# Shaping a nanobody against a CheX-like domain

The target is a chemotaxis phosphatase CheX-like domain-containing protein from Planctomycetota: MAPDSMMENIALDIAESTKILFETMVMLDLQHTASFLTDDNHIKTDIIGMVSFTGKYYGVIALFCSQKFSLKIASNLLMTEVTQLTMEVKDAIGEIAKMIADTVRMKISAYYGDMHLSVPVVITGGSISITAINDYPAISDATLSCFSSDPWLIMPFTSHNEKFNIGLLLKESNK

The starting nanobody: EVQLVESGGGVVQPGGSLRLSCVASRIDVRNYAMAWYRQTPGNQRDWLATILSSGNPSYADSVKGRFTVSRDNAKNTVYLQMNSLRPEDTALYYCRDLHKDYWGQGTLVTVSS

The site is mostly helical. On the target, Met25, Leu78, Met99 and the loop residue Met79 offer hydrophobic surface, while Asp91, Glu95, Lys98 and Asp102 supply charge. The binder meets them with all three CDRs and its framework Trp47. Numbering is sequential along each chain, not an antibody scheme. All structures and binding effects here are computed, not measured.

## Step 1: S54P and L98F

The binder's Ser54, in CDR2, hydrogen-bonds to target Asp91, and its Leu98, in CDR3, rests against target Met25. Changing both brings a large predicted loss. No reliable pose emerges; proline may distort the loop or phenylalanine may crowd Met25, but the effects cannot be separated.

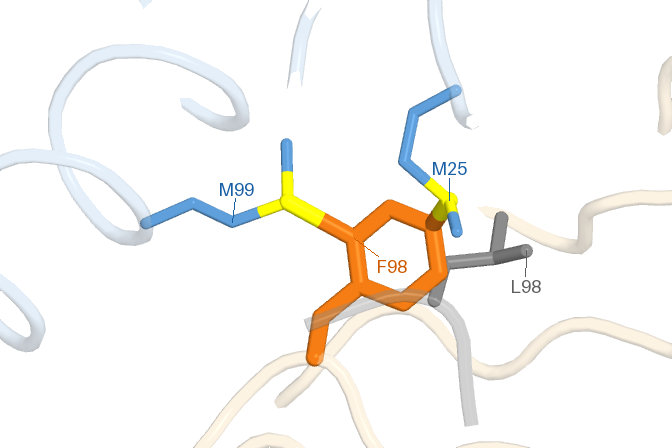
L98F beside target Met25 and Met99, with the old side chain gray, the new one orange and target residues blue. The close-ups each come from a single predicted structure, whose polar contacts are dashed; the text counts only contacts that most of the models share.

## Step 2: S54R

Here the serine bonded to target Asp91 becomes arginine. This is expected to help, and is carried forward. Arg54 only grazes Asp91, and binder Asn56 loses its bond to that residue, so the contacts do not explain the gain. Positive charge may simply suit this acidic patch.

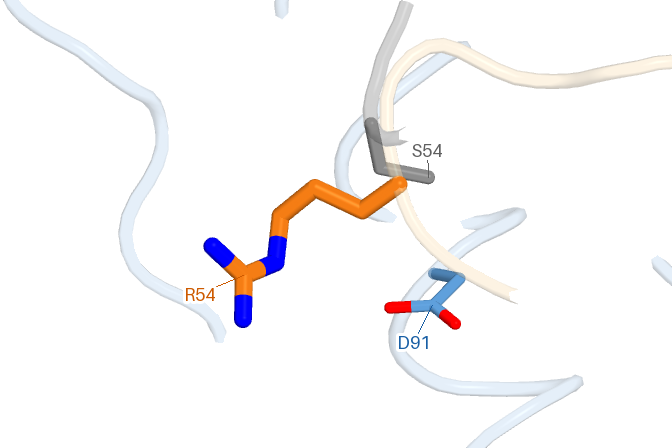
S54R beside target Asp91.

## Step 3: L52I

In the best design so far, CDR2's Leu52 nestles among target Leu77, Leu78, Asp91, Ala92 and Glu95. The isoleucine version is a far poorer predicted binder. It no longer reaches Leu77 or Ala92, suggesting that branching next to the backbone fits this spot badly.

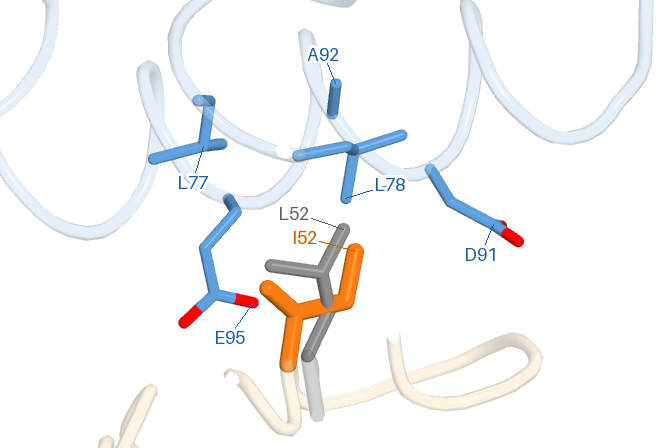
L52I among target Leu77, Leu78, Asp91, Ala92 and Glu95.

## Step 4: R54V

The binder's Arg54 lightly brushes target Asp91. Swapping in valine is expected to hurt badly. Val54 leans on target Pro120 instead, and binder Ser53 and His99 lose a hydrogen bond and a packing contact, respectively, with target Lys98. Unlike serine or arginine, valine offers Asp91 no polar partner, which may be the problem.

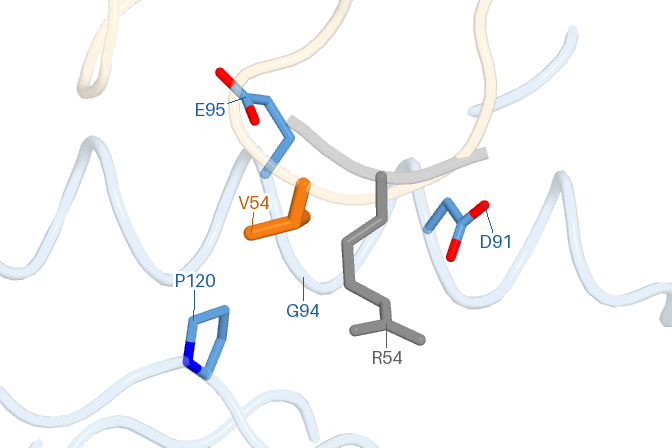
R54V with target Asp91, Gly94, Glu95 and Pro120.

## Step 5: N56T and H99K

The binder's Asn56 now has no lasting contact, while CDR3's His99 hydrogen-bonds to target Glu95 and lies against target Lys98 and Met99. The pair gives a predicted gain, and both changes stay.

The pose shifts. Thr56 meets target Glu88 and hydrogen-bonds to Asp91. Lys99 lies along target Leu21, Met25 and Met99, makes a backbone hydrogen bond with Thr24 and forms a salt bridge with Asp102. Lysine's greasy stem and charged tip seem well matched here, though neither change can be credited alone.

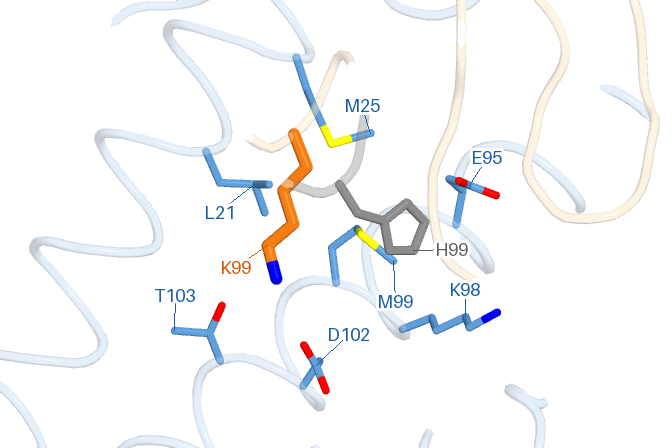
H99K with target Leu21, Met25, Glu95, Lys98, Met99, Asp102 and Thr103.

## Step 6: S58L

CDR2's Ser58 sits against target Leu78 and hydrogen-bonds to its backbone. Leucine causes a large predicted loss, leaving the binder's placement uncertain. It cannot make that side-chain bond and is probably too bulky.

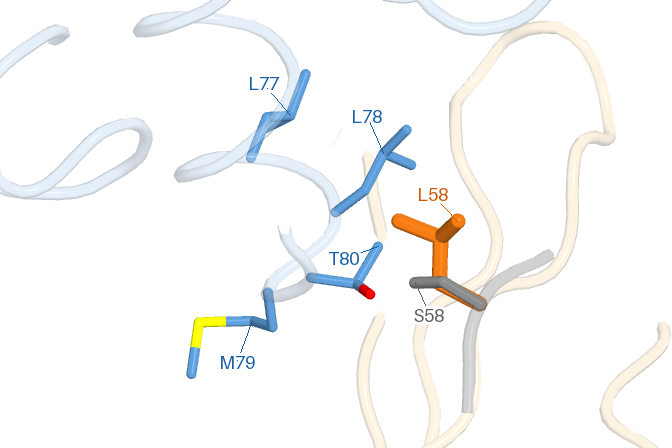
S58L laid onto the earlier design's pose, near target Leu77, Leu78, Met79 and Thr80.

## Step 7: K100F

CDR3's Lys100 began in a salt bridge with target Asp102 but now has no persistent partner. With phenylalanine, the design is a better predicted binder and becomes the best design so far. Phe100 makes no steady contact either, but binder Lys99 gains a hydrogen bond to target Thr103. The benefit may be indirect, through the loop's conformation.

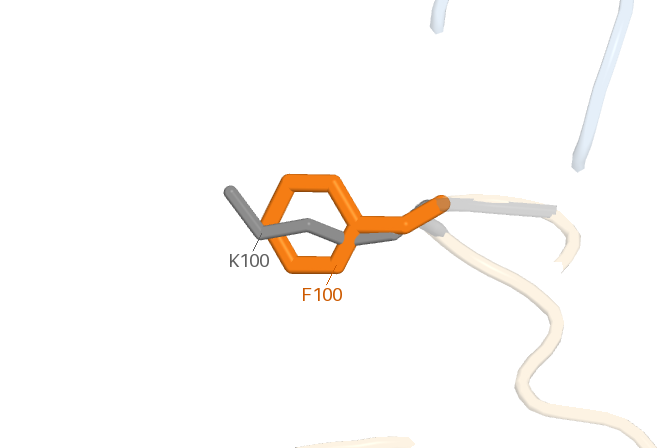
K100F, with no target residue close enough to be drawn.

## Step 8: T56M

The binder's Thr56 touches target Glu88 and hydrogen-bonds to Asp91. Methionine is expected to hurt. It spreads over target Leu78, Glu88 and Asp91 but gives up the hydrogen bond, and binder Lys99 slips off target Met25. Extra packing apparently does not repay the lost hydroxyl.

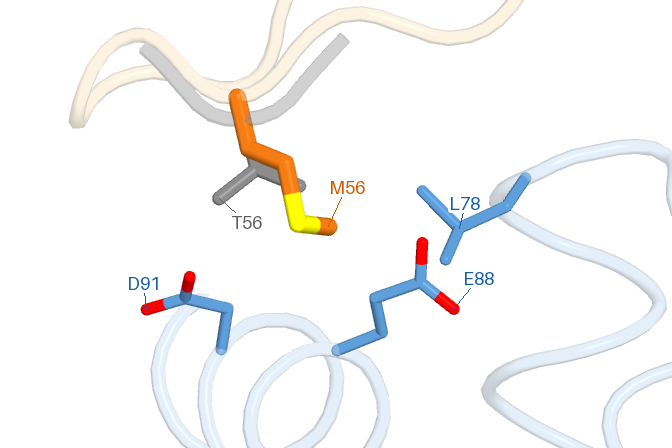
T56M with target Leu78, Glu88 and Asp91.

## Step 9: T50D

CDR2's Thr50 makes only glancing contact with target Leu77. Aspartate yields a much poorer predicted binder, with no trustworthy pose. Burying a charge beside the target's leucines is a plausible cost.

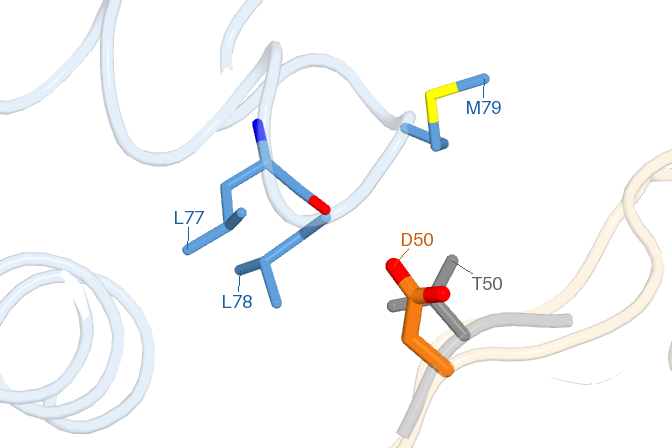
T50D near target Leu77, Leu78 and Met79.

## Step 10: L52G

The binder's Leu52 currently contacts target Leu77, Leu78, Asp91 and Glu95. Removing its side chain produces a large predicted loss, and the complex cannot be modelled with confidence. Glycine presumably leaves a hole where leucine fitted closely.

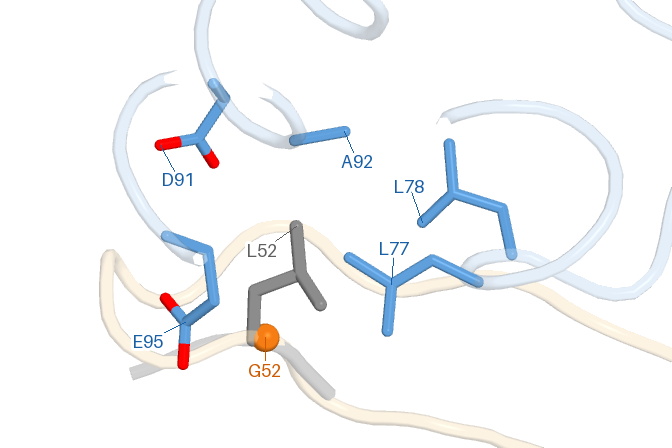
L52G laid onto the earlier design's pose, among target Leu77, Leu78, Asp91, Ala92 and Glu95.

## Step 11: S53K and R96H

CDR2's Ser53 holds target Glu95 through backbone and side-chain hydrogen bonds, while CDR3's Arg96 bonds to the backbone of target Thr24. Together these changes are expected to hurt severely. No dependable pose results. Lysine may not fit where serine did, or histidine may fall short of Thr24.

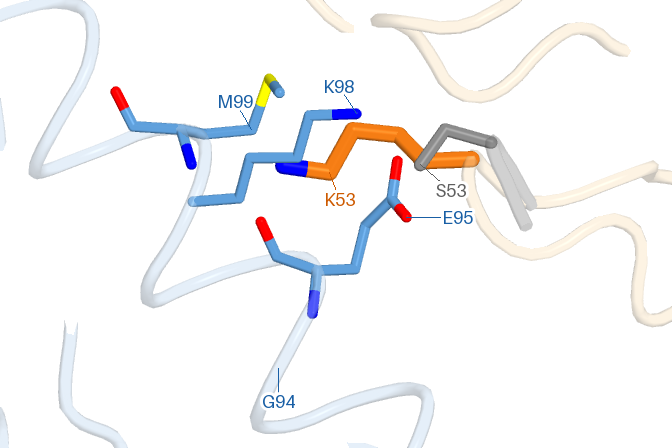
S53K laid onto the earlier design's pose, near target Gly94, Glu95, Lys98 and Met99.

## Step 12: K99L

The binder's Lys99 runs along target Leu21, Met25 and Met99, pairing with Asp102 and hydrogen-bonding to Thr103. With leucine, the predicted loss is large and the pose unresolved. Leucine keeps the hydrophobic character, so lysine's reach and charged tip probably matter.

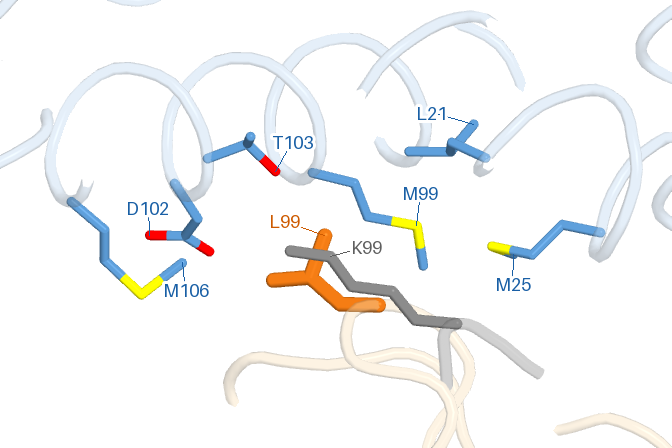
K99L with target Leu21, Met25, Met99, Asp102, Thr103 and Met106.

## Step 13: T56I

Isoleucine replaces the binder's threonine that touches target Glu88 and bonds to Asp91. The result is a far poorer predicted binder with no convincing placement. Isoleucine keeps the branching but, like methionine, lacks the hydroxyl, again pointing to the Asp91 bond.

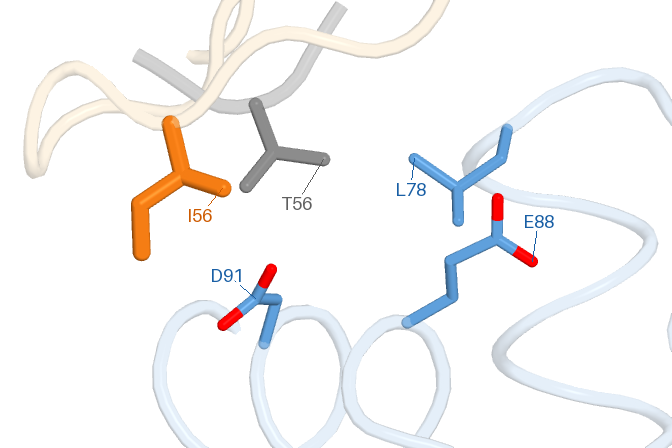
T56I with target Leu78, Glu88 and Asp91.

## Step 14: L52F

The binder's Leu52, wedged among target Leu77, Leu78, Asp91 and Glu95, becomes aromatic. This is expected to hurt greatly. The pose moves and Phe52 keeps only Leu78 and Asp91. Despite new contacts elsewhere, binder Trp47 leaves target Met79 and binder Ser58 leaves Leu78. With isoleucine and glycine also faring badly, leucine's particular shape seems to matter.

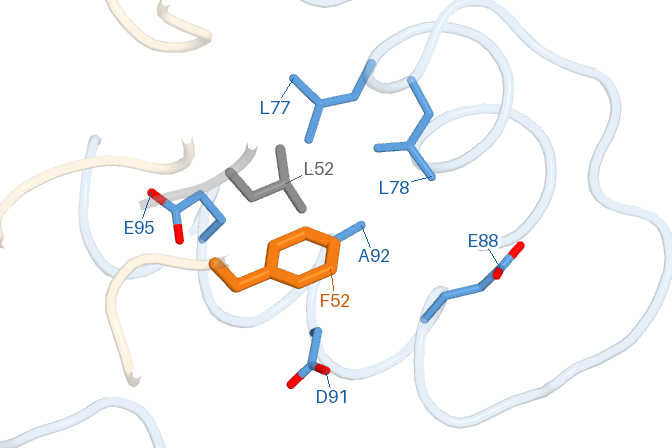
L52F among target Leu77, Leu78, Glu88, Asp91, Ala92 and Glu95.

## Step 15: Y32G and R96N

CDR1's Tyr32 rests on target Met99, and the binder's Arg96 bonds to the target's Thr24 backbone. The combination gives a large predicted loss. Gly32 only skims target Glu95 and Met99, Asn96 finds no stable partner, and binder Lys99 loses its bond to target Thr103. Either shortened side chain could be responsible.

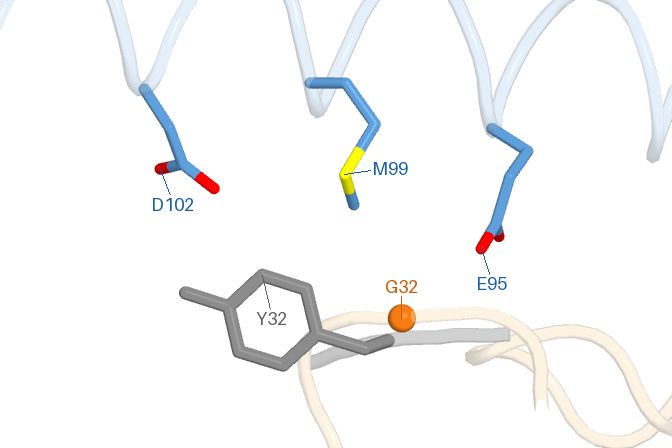
Y32G with target Glu95, Met99 and Asp102.

## What this target wants

The best design overall comes from step 7 and carries S54R, N56T, H99K and K100F. It is a far better predicted binder than the start, with a confidently modelled interface.

Its sequence: EVQLVESGGGVVQPGGSLRLSCVASRIDVRNYAMAWYRQTPGNQRDWLATILSRGTPSYADSVKGRFTVSRDNAKNTVYLQMNSLRPEDTALYYCRDLKFDYWGQGTLVTVSS

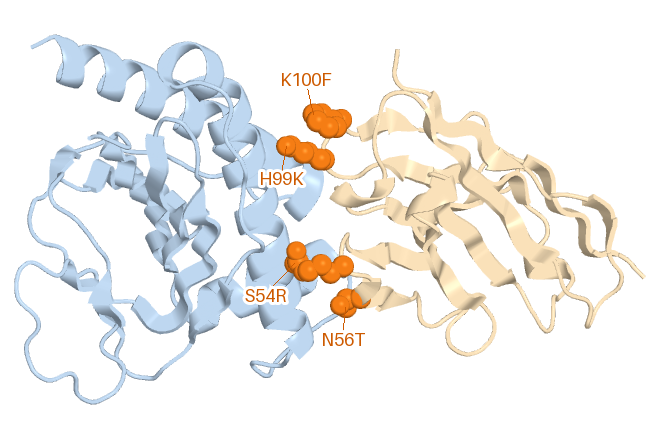
The whole final complex, with the target pale blue, the binder pale orange and side chains that differ from the start as orange spheres.

In CDR2, the predictions favor leucine at 52, fitted against target Leu77 and Leu78, with polar partners around it. Arg54 ends up forming a salt bridge with target Asp91, Thr56 offers that residue a hydroxyl, and the small Ser58 bonds to the target's Leu78 backbone.

In CDR3, they favor lysine at 99, long enough to cross target Leu21, Met25 and Met99 and reach Asp102 and Thr103. Phenylalanine is preferred to lysine at 100, apparently indirectly.

The binder's Tyr32 on target Met99, Ser53 on Glu95, Arg96 on Thr24 and Leu98 on Met25 look worth keeping, though they were changed only in pairs. Binder Ala33 and Trp47, contacting target Glu95 and Met79, are untested.

The predictions argue against reshaping binder position 52, acid at 50, bulk at 58, and purely hydrophobic side chains at 54, 56 or 99.